# Editing a nanobody against a Helicobacter pullorum formyltransferase family protein

The target was a formyltransferase family protein from Helicobacter pullorum.

Target sequence: MLFPHRPYSKKSVSAESIAIRHRIPYRRCLSDMEIDGECDVYLVAGSNILSKKCVESKRIINAHPGIIPMVRGLDSFKWAIYEDKPLGVTLHYLSEETDKGEIISIMQTFIYEGDTIETLARRHYENEIYMLSNFLFYLENPTNYFVGIQECESKRRMGIVIEREMLNKVPLYVQRWKV

Starting nanobody, numbered sequentially along the chain: QVQLVESGGGSVQAGGSLRLSCAASGNIDRMWAMGWFRQAPGKEREGVAALFRFADSTYYADSVKGRFTVSLDNAKNTVYLQMNSLKPEDTALYYCAASRTLTSGGRFRPSEANYWGQGTQVTVSA

Co-folded model of the target and the binder:
């Protein structure tokens, strides 16, 4: 992995420590099968792929770092750049099936003159955080389906050879997509 | 950053045709939406036709469906509006517009436009 798509930070505090400090209930689960169905909505903030049973039994909101259904799967930030596609974050419910009722909202990540892969990655990640932090606003103000957005194949984790090619494409990508 | 310049307006008798052109001074193939609006005297600006680049779809106002065609020539960096079977009701100032902002609902609204042309007058006499 040549470039992590989310900004690097040095971990200094555990999730448990944060929960104790802010008096937030905390429970450690060894798998998603241990999560109780007591909440109206669940948020994903950094997890492995959830089980089918978990996804089917709960209303789970995710902020995907790609414009669904155009940019799907792993490493969506990198694949969007590599394939010369627009950047955006999709707030959506998790589901086994893709249908029109899945998307809550999409926030475009704008690109500016002088952007680097680092500034793009930070802005894109800040958009992820913003959408999750403000999920109630988006639930109360849902955007209609973005009709007819091209559906593309779900992507796997980007291999190092293609990642190097993606990094070389960044200057041209910025030039083509800058506002 | 992007400038839009309309041309092709003019006067024509009812039943005639005109082709409006919108030349862009920038890369327009990365726009979410491109299209045409019009404003008749005493009326609000209304959407006429639009292309949605990443949705492979078009929008037409009901009043122009079947008569107007919007198209894009990437090589010339130009958007066209072919207007056939013109009616006096089509008389208006026509504006080209483009958006880098994601549009929704299968429409192109004035509030979504980032770039506007100056307008070109179309007059259709009875």
């Amino acid at each position: 992995m040549l470039f992590p798509h989310r900004p690097y930070s040095k971990k200094s505090v555990s999730a448990e420590s944060i929960a104790i400090r802010h008096r937030i209930p905390y429970r450690r689960c060894l798998s998603d099968m241990e999560i109780d169905g007591e909440c109206d909505v669940y948020l994903v903030a950094g997890s492995n792929i959830l089980s089918k049973k978990c996804v089917e039994s709960k209303r789970i909101i995710n902020a995907h770092p790609g414009i669904i259904p155009m940019v799907r799967g792993l490493d969506s930030f990198k694949w969007a750049i590599y394939e010369d596609k627009p950047l955006g974050v999709t707030l959506h419910y998790l589901s086994e099936e893709t249908d029109k009722g899945e998307i809550i909202s999409i926030m475009q990540t704008f690109i500016y003159e002088g952007d680097t892969i680092e500034t793009l990655a930070r802005r894109h990640y800040e958009n992820e955080i913003y959408m999750l932090s403000n999920f109630l606003f988006y639930l109360e103000n849902p955007t209609n389906y973005f009709v007819g957005i091209q559906e593309c194949e779900s992507k796997r984790r980007m291999g190092i050879v293609i990642e190097r090619e993606m990094l070389n494409k960044v200057p041209l990508y910025v030039q083509r997509w800058k506002v | 950053q992007v400038q839009l310049v309309e041309s092709g307006g003019g006067s024509v008798q009812a039943g005639g045709s005109l082709r409006l052109s919108c030349a862009a001074s920038g890369n327009i193939d990365r726009m979410w939406a491109m299209g045409w609006f019009r404003q008749a005297p005493g009326k609000e600006r209304e959407g006429v036709a639009a292309l949605f680049r990443f949705a492979d779809s078009t929008y037409y106002a009901d009043s122009v469906k079947g008569r107007f065609t919007v198209s894009l020539d990437n090589a010339k960096n130009t958007v066209y509006l072919q207007m056939n079977s013109l009616k006096p009701e089509d008389t208006a100032l026509y504006y080209c517009a483009a958006s880098r902002t994601l549009t929704s609902g299968g429409r192109f609204r004035p509030s979504e436009a980032n770039y506007w042309g100056q307008g070109t007058q179309v007059t259709v006499s009875a």

All structures and outcomes here were predicted rather than measured, and real binding may differ.

## CDR1 and CDR3 side chains

The first mutant carried R30F in CDR1. The nanobody's Arg30 formed a salt bridge with target Asp84 and lay against target Trp177 and the like-charged Arg176. The mutant was predicted to lose affinity. Phe30 rested against all three residues but could not pair with the acid, which suggested that the salt bridge was worth more than relief from charge repulsion.

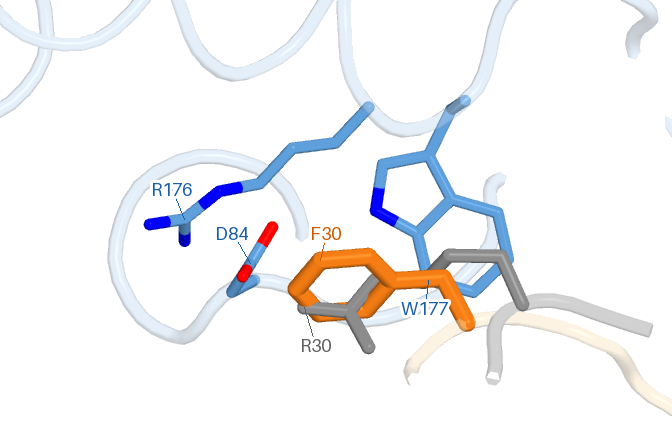
R30F, with the old side chain in gray, the new one in orange, and target Asp84, Arg176 and Trp177 in blue. Each close-up shows one of several predicted models, with close polar atoms joined by dashes; only those that persist from model to model count as bonds in the text.

M34L changed a CDR1 methionine that had no stable contact with the target. The parent, meaning the best design so far, was matched in predicted binding and stayed in place. Leu34 did not engage the target either, probably explaining the tolerance.

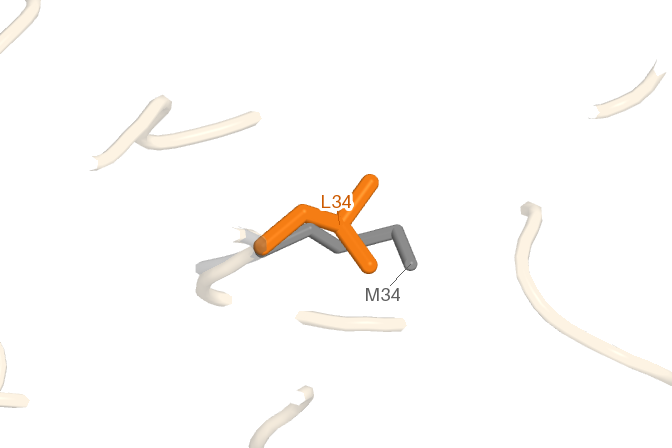
M34L, with no target residue near enough to show.

In CDR3, S104D replaced a serine that leaned on target Phe146. Predicted affinity was maintained, and the edit was not adopted. Asp104 only grazed target Asn144, so the serine's contact appeared dispensable.

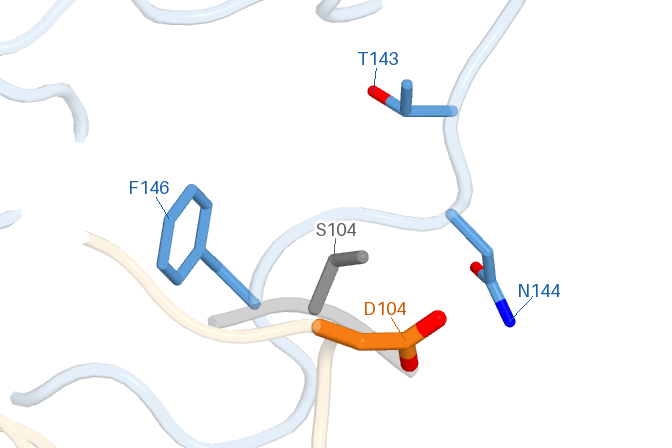
S104D beside target Thr143, Asn144 and Phe146.

## The phenylalanines of CDR2

F54M replaced a ring that sat against target Met70, Pro86 and Trp177, in a residue whose backbone hydrogen-bonded to that of target Gln150. The computed effect was a reduction in binding. The mutant could not be placed reliably on the target. A flexible methionine, though hydrophobic, may have suited this patch less well than a flat ring.

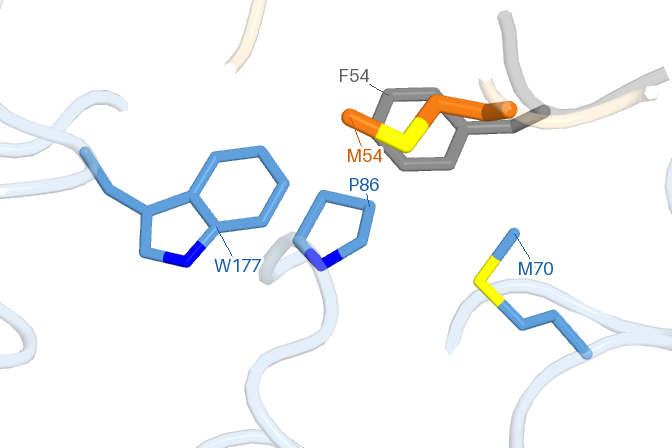
F54M with target Met70, Pro86 and Trp177.

F52K put a lysine in place of a phenylalanine that had no lasting target contact. This mutant was predicted to gain affinity and became the parent. Lys52 found no steady partner, but the nanobody shifted. Its Trp32 now met target Leu87, and its Asp56 met target Phe146 and Ile149, while Phe54 lost its backbone bond to target Gln150 and Ala55 left target Gly148. The benefit may have come from this reseating, as no direct contact explained it.

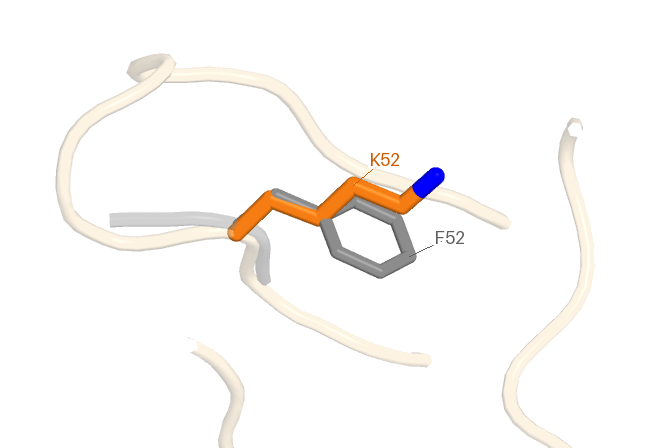
F52K, with the old nanobody overlaid on the new pose and no target residue close enough to draw.

## Around target Asp84, Gln108 and Trp177

R30G removed the arginine side chain, which in this parent still paired with target Asp84 and touched target Trp177. The parent was predicted to be the better binder by far. No dependable pose emerged for the mutant. Glycine offered neither charge nor packing surface, and it may also have loosened CDR1.

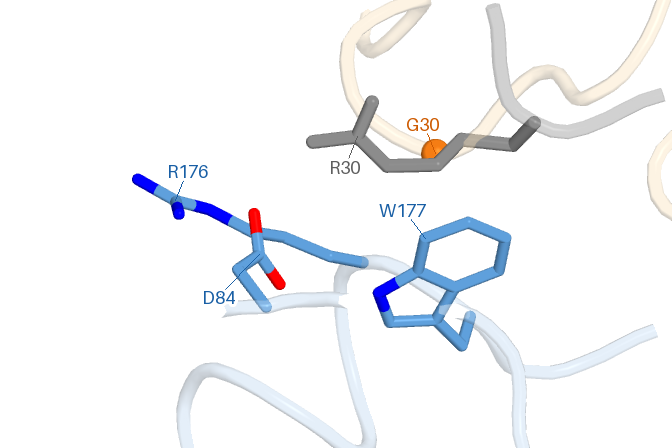
R30G near target Asp84, Arg176 and Trp177.

L102P altered a CDR3 leucine that lay against target Ile106 and hydrogen-bonded through its backbone to target Gln108. Modelled affinity decreased sharply, and the binding mode became uncertain. Proline lacks an amide hydrogen and restricts the backbone, so it plausibly disturbed that bond while giving up leucine's hydrophobic reach.

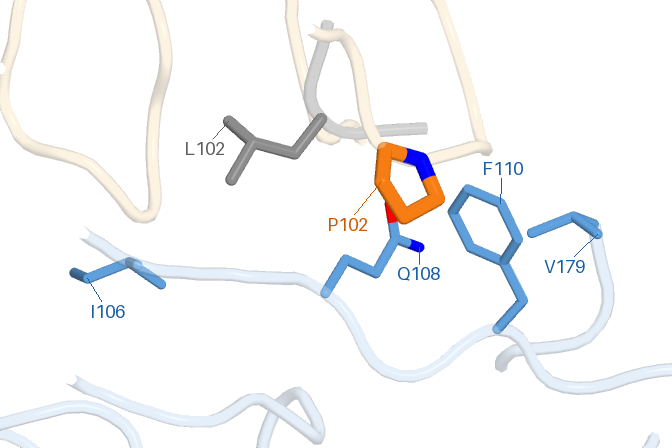
L102P overlaid on the parent's pose, with target Ile106, Gln108, Phe110 and Val179.

R30S put a small polar residue where arginine had engaged target Asp84 and Trp177. The predicted effect on binding was a large reduction, with no reliable placement of the mutant. Taken with phenylalanine and glycine, serine suggested that this position needed both length and positive charge.

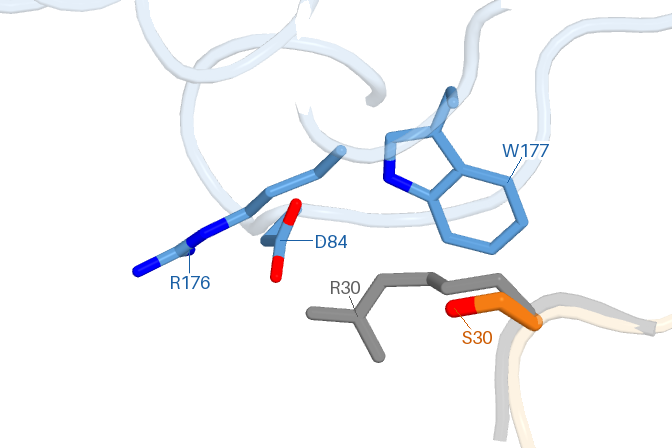
R30S overlaid on the parent's pose, with target Asp84, Arg176 and Trp177.

R100V shortened a CDR3 residue that rested on target Val179 and bonded through its backbone to target Gln108. The mutant was expected to lose much of its affinity. Val100 kept the backbone bond but no longer reached Val179, and the nanobody moved. Its Asp29 gained a salt bridge to target Arg176, Trp32 a hydrogen bond to target Gln108, and Phe54 a backbone bond to target Gln150. However, the packing on target Leu87, Phe146 and Ile149 that had arrived with F52K disappeared. The new polar contacts apparently could not make up for the lost packing.

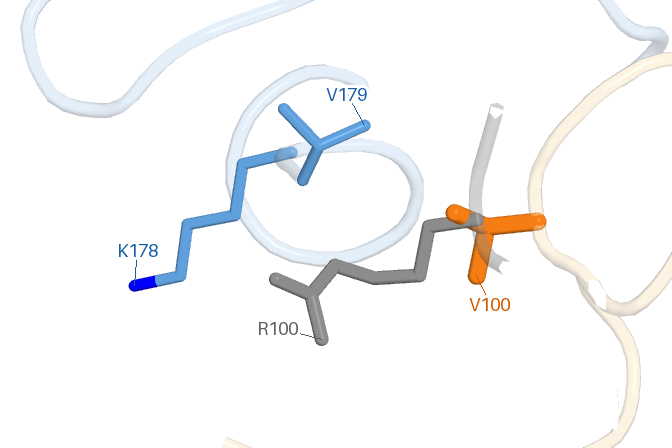
R100V beside target Lys178 and Val179.

F54R introduced a charge where the CDR2 ring met target Met70, Pro86 and Trp177. The parent remained much the better binder in the prediction, and the mutant had no well-defined pose. Burying a charge on this nonpolar patch was probably costly, and the earlier methionine result pointed to a need for ring shape as well.

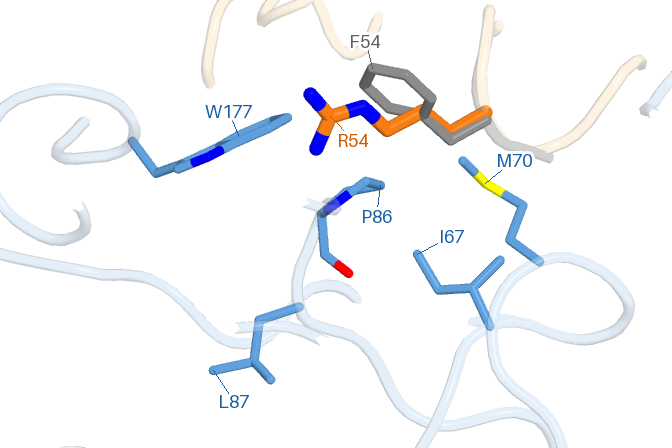
F54R overlaid on the parent's pose, with target Ile67, Met70, Pro86, Leu87 and Trp177.

## Around target Ile106, Phe110 and Tyr145

A55V enlarged a CDR2 alanine that only brushed target Ile106 and Tyr145. Predicted affinity increased, and the edit joined F52K in the parent. Val55 settled against both residues, and the nanobody's Ser57 also gained packing against Tyr145. The two extra carbons likely filled a small hydrophobic gap.

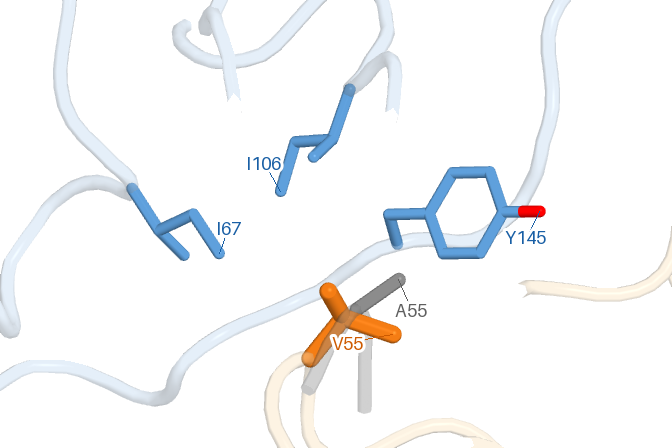
A55V with target Ile67, Ile106 and Tyr145.

T101L exchanged a CDR3 threonine that contacted target Phe110. Its computed effect on binding was neutral, so threonine stayed. Leu101 kept that contact and also reached target Val179, yet the added packing brought no evident benefit.

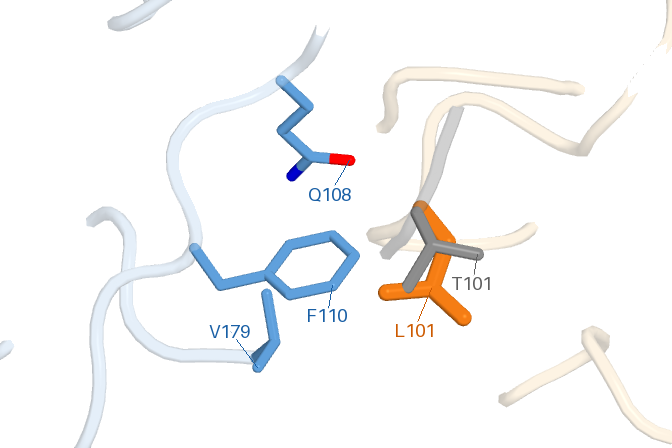
T101L with target Gln108, Phe110 and Val179.

D56E lengthened a CDR2 acid that skimmed target Phe146, Val147 and Gly148. The mutant was predicted to keep the parent's affinity and was not carried forward. Glu56 lay more fully against target Phe146 and Ile149, but a charged side chain perhaps had little to gain from nonpolar neighbors.

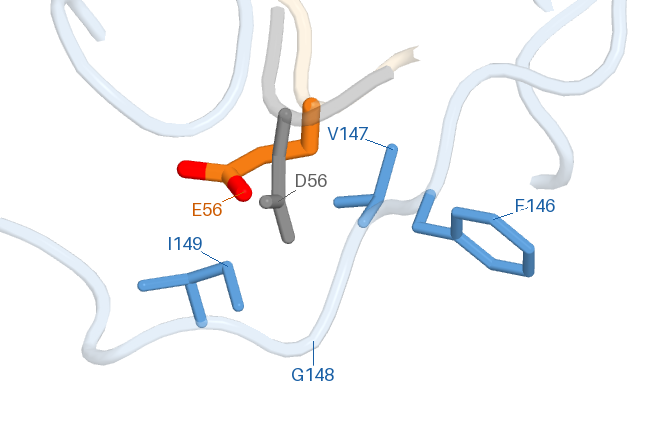
D56E beside target Phe146, Val147, Gly148 and Ile149.

S57G removed a CDR2 side chain that hydrogen-bonded to the backbone of target Asn144 and touched target Tyr145. The parent was matched in modelled binding and was retained. Gly57 held neither contact, implying that they had contributed little.

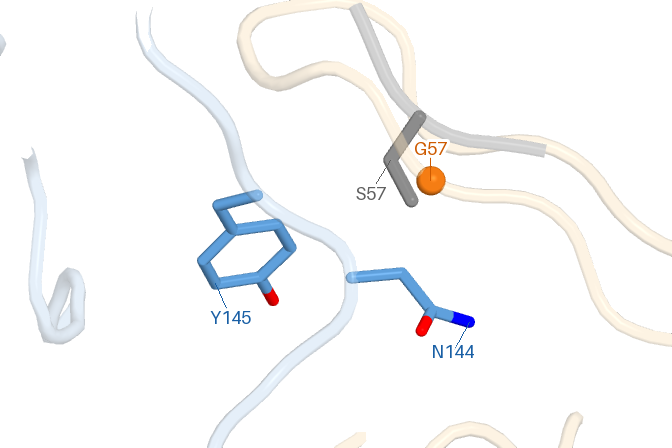
S57G near target Asn144 and Tyr145.

## The edge of CDR1

D29E extended an aspartate that made only glancing contact with target Trp177. Predicted affinity increased, and the mutant became the parent. Glu29 had no stable target contact, but the nanobody's Asn27 gained a hydrogen bond to the backbone of target Arg176. A small adjustment of the loop may have been responsible.

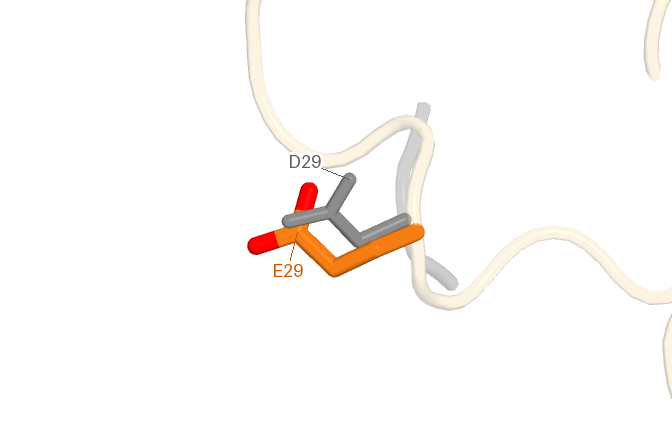
D29E, with no target residue near enough to show.

## The whole interface

The best design combined D29E, F52K and A55V. It was predicted to bind far better than the starting nanobody, with a confidently modelled interface in which its Lys52 hydrogen-bonded to target Tyr145.

Final sequence: QVQLVESGGGSVQAGGSLRLSCAASGNIERMWAMGWFRQAPGKEREGVAALKRFVDSTYYADSVKGRFTVSLDNAKNTVYLQMNSLKPEDTALYYCAASRTLTSGGRFRPSEANYWGQGTQVTVSA

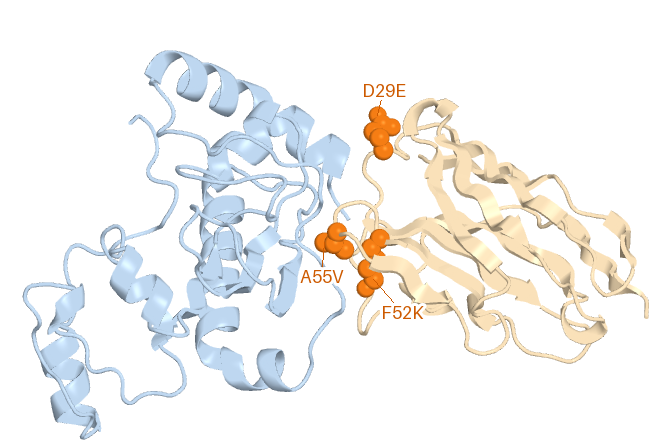
The final complex, with the target in pale blue, the nanobody in pale orange, and the D29E, F52K and A55V side chains as orange spheres.

The predictions favored an interface shared among all three loops. In CDR1, they preferred a long, positive Arg30 facing target Asp84, while Trp32, which was never edited, covered target Ile67, Pro86, Leu87 and Gln108. In CDR2, they preferred aromatic Phe54 on target Met70, Pro86 and Trp177, and compact, hydrophobic Val55 against target Ile106 and Tyr145. In CDR3, they preferred a long Arg100 reaching target Val179 and a hydrophobic Leu102 on target Ile106, both with backbones bonded to target Gln108. Lys52 and Glu29 were also favored, possibly for how they positioned other nanobody residues.

The edits to avoid, by these predictions, were those that removed the charge at nanobody position 30, replaced the ring at 54, shortened 100 to valine or put proline at 102. Positions 34, 56, 57, 101 and 104 each tolerated the one edit tried, with no expected gain in affinity.